# Editing a minibinder against osmotically inducible protein C

The starting design was a 94-residue minibinder that lay edge to edge with a strand of Bacillaceae osmotically inducible protein C. Every structure and binding effect described here was computed, not measured.

Target sequence: MNFTMNKNSFSTQLEYGELTISGDETEGFRPFQLLVSAVAVCSGSVFRQIIDKKRISYKDIHISTTVIRDQEQSNKITDITVHFQLIGMNTSEDTIKKVMELTKRNCPIVQSVKDSIRVEETFELIAE

Starting design: GNVKIERIEFEFELEDEDGEELEADVELKIIERDGRRRAAIEIKLSDGITVDFLNLPAPEDEEEIEEAVERAMAFVMRHRGMVRMRQKRRRRRQ

Predicted starting complex, target first:
């Protein structure tokens, strides 16, 4: 990957399109949010793949995150919580807990950061 | 792309059981891009910790704004062992 410098950002061309990154949220995507996004979507994709393979029906999956950073250590990320809202998912909480454990073990991004960032995955079941 | 960000700021004073104080500066951002509205909350604590809540549903009215902030602060209070909270200030900007 090659990045081009702009006045307040860096940009690259990826297969899906241009990616512009900046510490200023009006000029590009913030680096820490890209890292959090990679963790969240990797977890979401693995979770969905396992659920689909188990033939469990659902209407939707919404993902939100909570991030803890330490200002005294250059705003490093110390904790990421990935929260799943599982809409219309037709299974038990015990099954979902087991799928969450598999998700964490099988997510390459979570495994890549686990020694530096505490990653927790939580969920709630929501009726259709 | 064109993005519009509305910012609502809050200040809280928190206390633990021993009366030790912790200040929290809260920024709720309502982000509109290409007709989609989302929210984020950033909380900076006076002890050097920042807590970020990302990809939240955008609040639609003042009640939902207060509820979103209260939920975020409840997490902080639980995480830091705080037992009392007092709102000191609120400000809206664009």
């Amino acid at each position: 990957m090659n990045f081009t410098m702009n006045k307040n950002s860096f940009s690259t061309q990826l297969e899906y399109g241009e990616l512009t990154i900046s510490g200023d949220e009006t000029e590009g995507f913030r680096p820490f949010q890209l890292l959090v996004s990679a963790v969240a979507v990797c977890s979401g994709s693995v979770f969905r793949q396992i659920i689909d393979k188990k033939r469990i029906s659902y209407k939707d999956i919404h993902i939100s995150t909570t991030v803890i950073r330490d200002q005294e250590q250059s705003n490093k990320i110390t904790d990421i919580t990935v929260h799943f809202q599982l809409i219309g998912m037709n299974t038990s909480e015990d099954t979902i807990k087991k799928v969450m454990e598999l998700t964490k073990r099988n997510c390459p991004i979570v495994q890549s950061v686990k020694d530096s960032i505490r990653v927790e995955e939580t969920f709630e079941l929501i009726a259709e | 792309g064109n993005v519009k960000i509305e910012r609502i700021e809050f200040e809280f004073e928190l206390e633990d059981e021993d009366g030790e104080e912790l200040e929290a500066d809260v920024e709720l951002k309502i982000i509109e891009r290409d007709g989609r509205r989302r929210a984020a909350i950033e909380i900076k604590l006076s002890d050097g910790i920042t807590v970020d809540f990302l990809n939240l549903p955008a609040p639609e009215d003042e009640e939902e704004i207060e509820e979103a902030v209260e939920r975020a602060m409840a997490f902080v209070m639980r995480h830091r062992g705080m037992v009392r909270m007092r709102q000191k200030r609120r400000r809206r900007r664009q």

The binder's fourth strand and the following loop paired with the target backbone, joining binder G48, T50, D52 and L54 to target Q71, R69, V67 and T65, respectively. Binder E42 and D52 formed salt bridges with target R69, and helix residue F75 rested on target T66 and I68. The binder's first two strands reached the target loop at E25.

## K44I/D47S/G48V/T50I

This candidate ranked far below the starting design. Binder G48 and T50 had paired with the target strand, while K44 and D47 only grazed it or the adjoining loop. No reliable pose emerged, so contacts could not explain the loss.

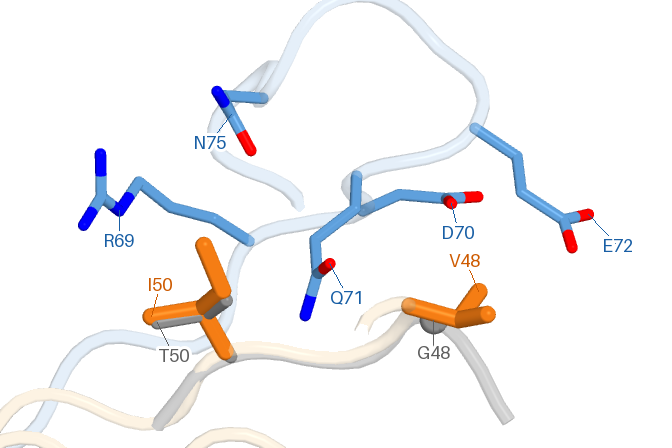
T50I and G48V are laid onto the earlier pose near target R69, Q71 and E72, with old side chains gray, new ones orange and target residues blue. Dashes in these pictures mark polar contacts in a single prediction; some don't hold up in repeat predictions, and the text doesn't count them.

## R7H/I49Y/D52W/N55Q

Predicted binding was about unchanged. Binder Y49 reached target I68, and W52 spread over target R30, F32 and R69, but the salt bridges from binder positions 7, 42 and 52 disappeared. Added packing may have offset the lost charge pairs.

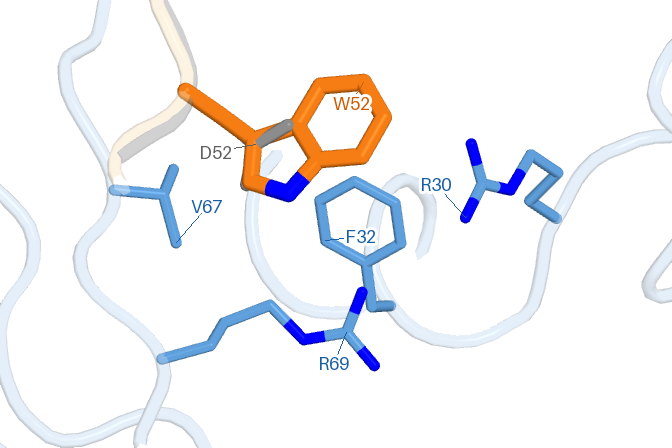
D52W is shown with target R30, F32, V67 and R69.

## I49Y/L54Q

The candidate ranked level with the starting design. Binder Y49 again reached target I68. Loop residue Q54 gained a hydrogen bond to Q33 on the target helix but gave up leucine's backbone pairing with target T65, apparently an even trade.

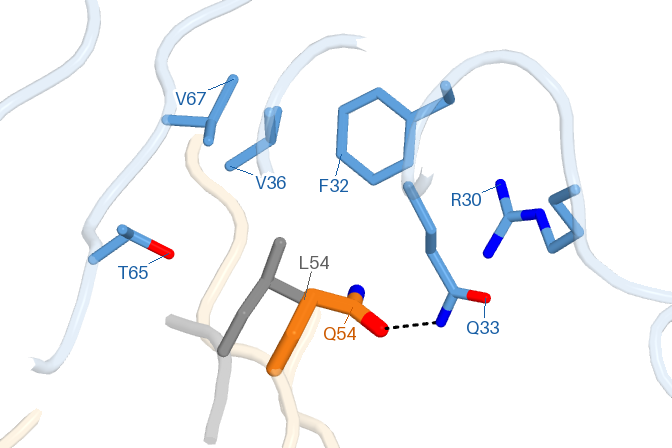
L54Q is shown near target F32, Q33, V36 and T65.

## K44V/T50V/D52I/L54N

These edits left the ranking much as it was. Binder V50 and I52 preserved the strand pairing and packed against the target, seemingly making up for the lost salt bridges to target R69. Binder N54 only brushed the surface.

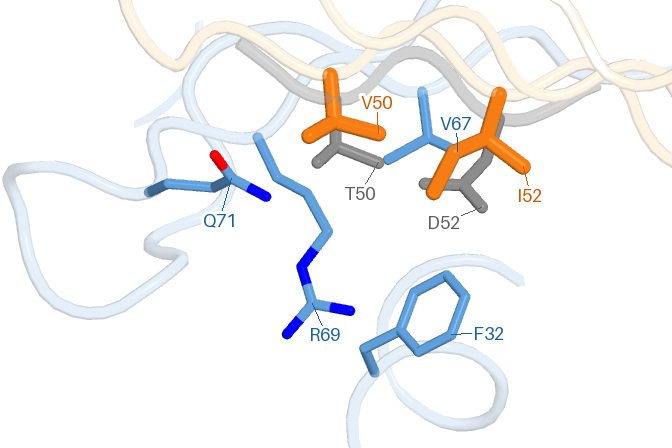
D52I and T50V are shown with target F32, V67, R69 and Q71.

## T50I/F75W

This pair was predicted to strengthen binding and was carried forward. Binder I50 replaced threonine's hydrogen bond to target Q71 with packing across target R69 and Q71. Isoleucine favors strands and could cover the nonpolar stems of those long side chains. Binder W75 placed a larger ring on target T66 and I68, and either edit could have supplied the gain.

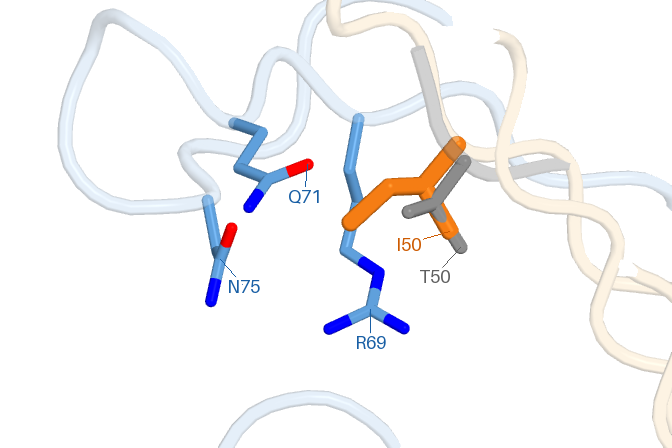
T50I is shown beside target R69, Q71 and N75.

## I5V/D47N/I50A/V51W

The candidate fell far behind the best design so far in the prediction, with no dependable pose. Alanine removed most of the binder side chain that had covered target R69 and Q71, and tryptophan at 51 may have crowded the paired strands. Neither explanation could be checked.

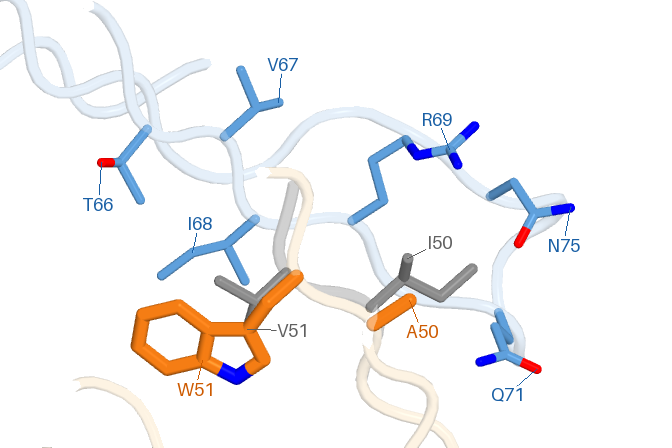
I50A and V51W are shown along target T66 to R69 and Q71.

## I31L/A40S/L54D/N55G

These edits ranked far higher, and all were kept. Binder D54 hydrogen-bonded to target Q33, where leucine had only packed, and L31 on the second strand gained contact with target E25. Binder R33 reached the backbone of target T26, while K29 no longer sat near the like-charged target R30, although I5 and R7 lost their contacts with target E25. Binder S40 and G55 made no lasting contact, but glycine may have eased the loop's turn. No single edit could be credited.

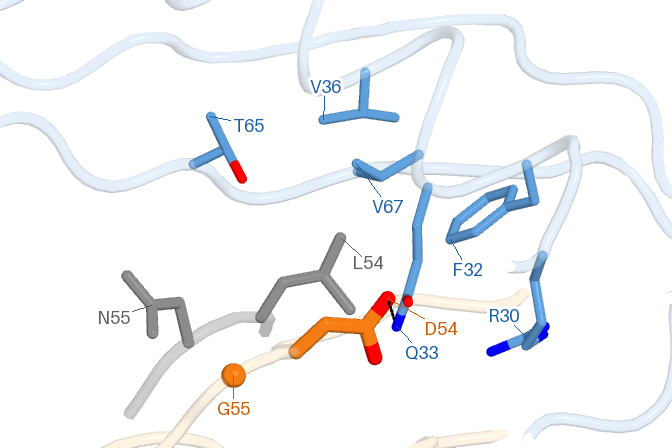
L54D and N55G are shown near target R30, F32, Q33 and T65.

## I50T/D52E

Binding was predicted to weaken. Binder T50 recovered its hydrogen bond to target Q71 but lost isoleucine's packing. The longer E52 bridged to both target R30 and R69, while binder E42 lost its own bridge to R69. The new polar contacts apparently did not repay those losses.

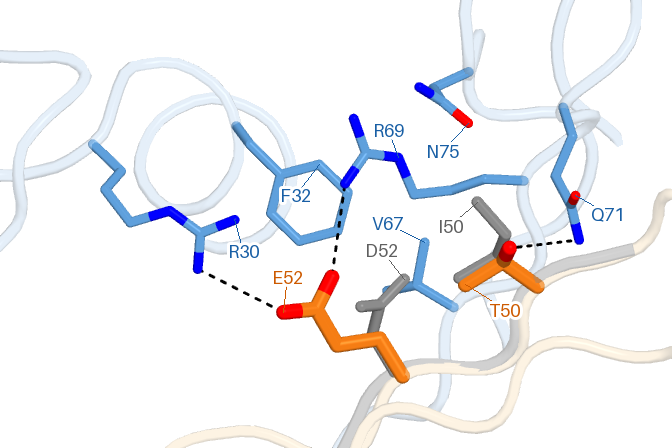
D52E and I50T are shown with target R30, F32, R69 and Q71.

## L31A/D52E

This candidate also came out behind in the prediction. Binder E52 again reached both target arginines but no longer packed on target F32. Shortening binder L31 removed its contact with target E25, and the bond from binder R33 to target T26 vanished. Either site could have been responsible.

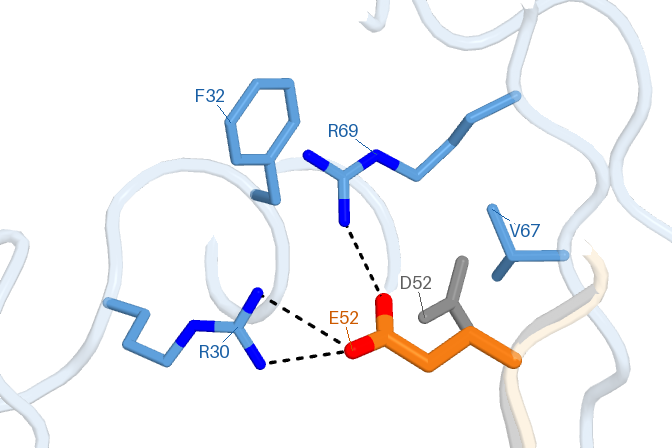
D52E is shown with target R30, F32, V67 and R69.

## E42R/D52S/F53L/H79D

The ranking dropped sharply. Both binder acids that paired with target R69 were gone, one replaced by a like charge, and S52 retained only its backbone bond. Binder L53 and D79 scarcely reached target T66 and I68, where the original rings had packed. Losing charge pairing and packing together probably explained the drop.

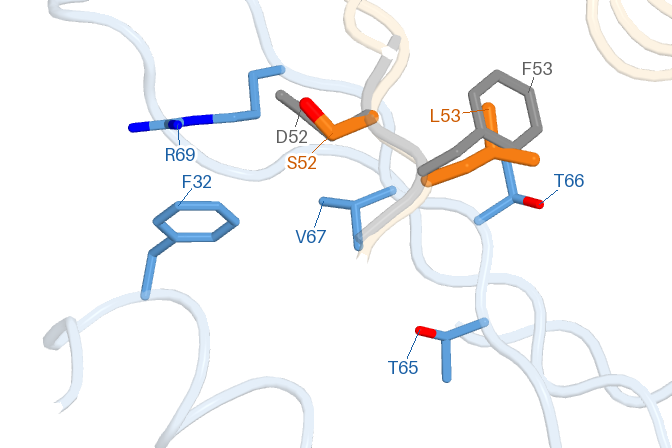
D52S and F53L are shown near target F32, T66, V67 and R69.

## D47L/D52V

This pair ranked lower than the best design so far. Binder V52 packed on target F32 and R69, but the salt bridges to R69 disappeared, as did its contact with binder I50. Binder L47 only skimmed the target loop, offering little in return.

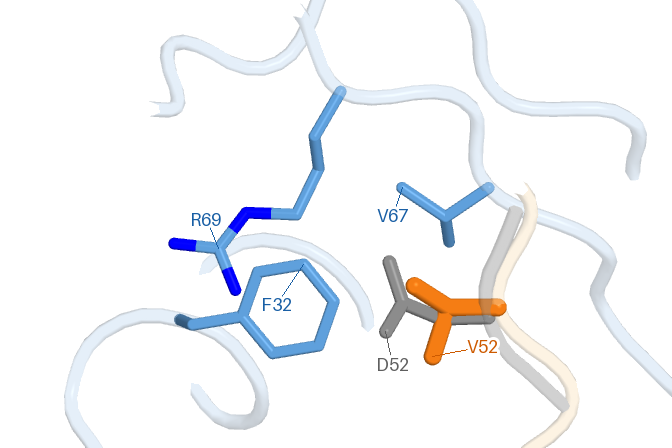
D52V is shown with target F32, V67 and R69.

## K29H/I50E

A large weakening of binding was predicted. Binder E50 formed a salt bridge with target R69, but binder E42 lost its own, and packing on target Q71 disappeared. Binder H29 reduced the salt bridge with target E25 to a hydrogen bond. The added acid may merely have competed for an arginine that already had partners.

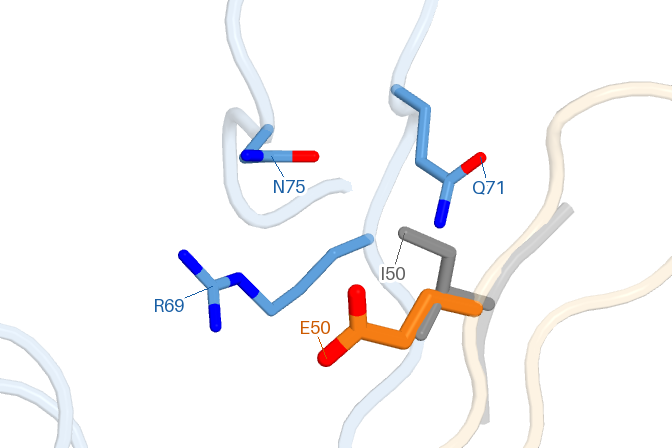
I50E is shown beside target R69, Q71 and N75.

## I5K/G48S/I50Q/H79I

The candidate ranked much lower. Binder K5 gained a salt bridge to target E25, S48 hydrogen-bonded to target E72, and Q50 kept isoleucine's partners. However, binder I79 lost touch with target I68, and binder E42 with target R69. The contacts did not readily explain so large a fall.

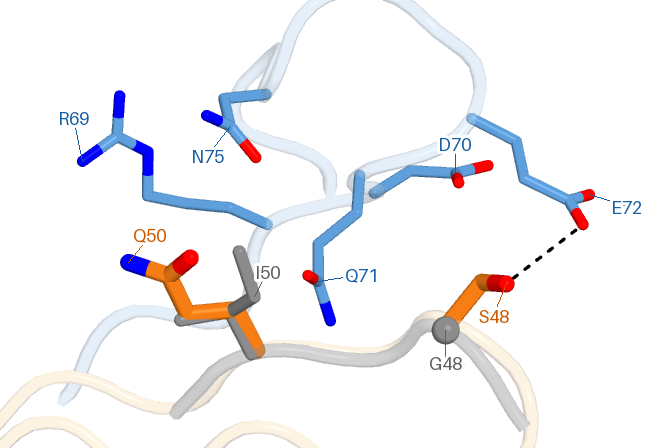
I50Q and G48S are shown near target R69, Q71 and E72.

## I49S/D52P

These edits came out far behind in the prediction. Proline has no backbone amide hydrogen, and binder P52 lost both the pairing with target V67 and the salt bridge to target R69. Disruption of the strand was the likely cause, since binder S49, like the isoleucine before it, hardly met the target.

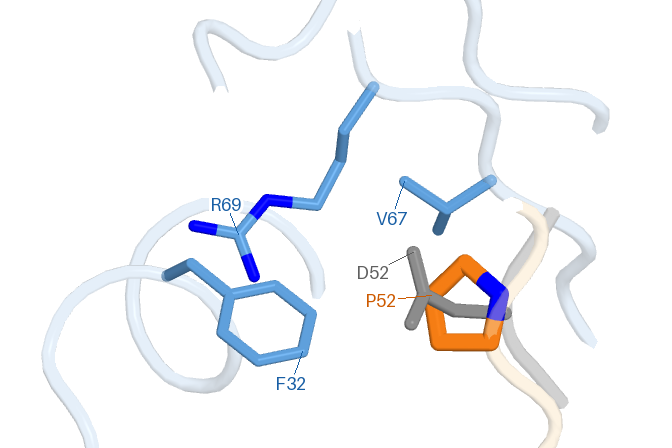
D52P is shown with target F32, V67 and R69.

## G48A/I49V/I50K/F53S

This set was predicted to weaken binding greatly. Binder K50 put a positive charge beside target R69, which lost its bridge to binder E42, and S53 gave up the ring's packing on target T66. Both plausibly hurt, although binder A48 kept its backbone bond and touched target E72.

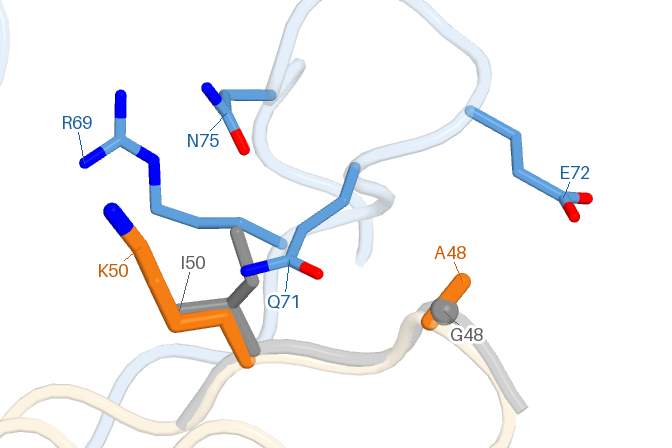
I50K and G48A are shown near target R69, Q71 and E72.

## R38A/I49M

The pair ranked higher and was carried forward. Binder M49 packed on target I68, which isoleucine had only grazed, and its flexible nonpolar chain may have suited that surface. Tyrosine had reached the same residue without a net gain, so contact alone was no guarantee. Binder position 38, on the third strand, had no stable contact before or after, but an indirect contribution remained possible.

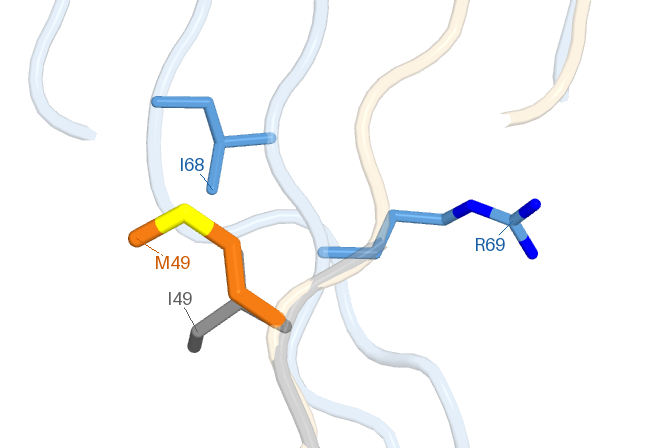
I49M is shown with target I68 and R69.

## E42N/D47P

Predicted binding weakened. Binder N42, shorter and neutral, barely reached target R69, where glutamate had made a salt bridge. That loss was a plausible cause, although proline at 47 could also have distorted the loop leading into the pairing strand.

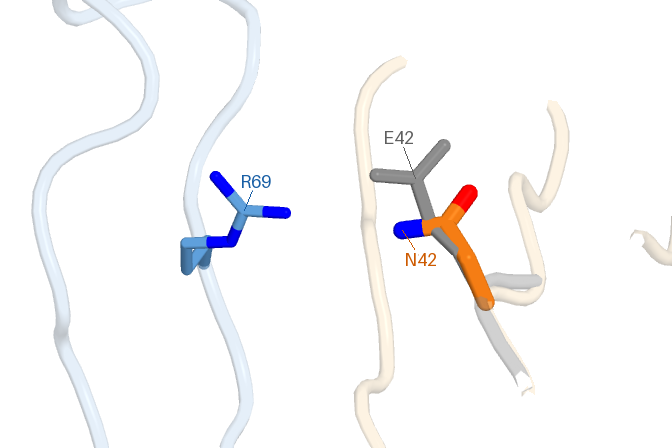
E42N is shown beside target R69.

## The final design

The best design overall combined T50I/F75W, I31L/A40S/L54D/N55G and R38A/I49M. It ranked far above the start, with a confidently predicted interface.

Final design: GNVKIERIEFEFELEDEDGEELEADVELKILERDGRRAASIEIKLSDGMIVDFDGLPAPEDEEEIEEAVERAMAWVMRHRGMVRMRQKRRRRRQ

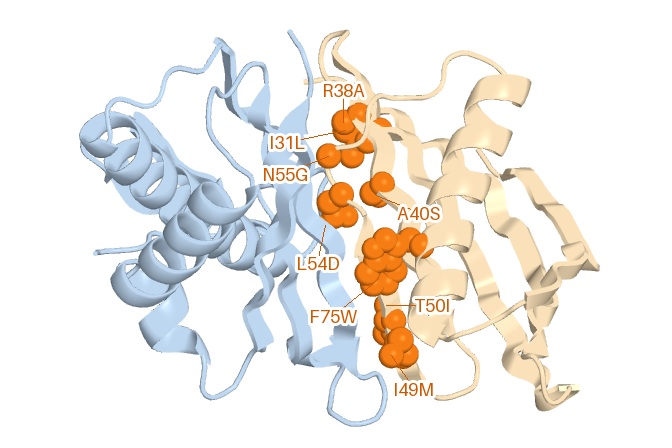
The final complex is shown with the target pale blue, the binder pale orange and side chains that differ from the start as orange spheres.

## What the predictions favor for this target

The predictions favored an unbroken binder strand, with positions 48, 50 and 52 paired to target Q71, R69 and V67. Glycine at 48 and isoleucine at 50 were the best-supported choices, with acids at 42 and 52 beside target R69. Those salt bridges were not indispensable, since early candidates with a bulky nonpolar residue at 52 held level without them.

Target T66 and I68 appeared to suit nonpolar or ring-shaped side chains, supplied by binder M49, F53, W75 and H79. At the flanks, the favored arrangement put binder D54 against target Q33, and binder V3, I5, K29, L31 and R33 around target E25 and T26.

The predictions argued against proline in the pairing strand, positive charge near target R69, a charged or polar replacement for binder I50, and loss of the rings at 53 and 79. Every candidate that replaced binder G48 also ranked far lower. Because all edits came in groups, these preferences remained inferences, but an extra salt bridge or hydrogen bond repeatedly failed to help when existing contacts were lost alongside it.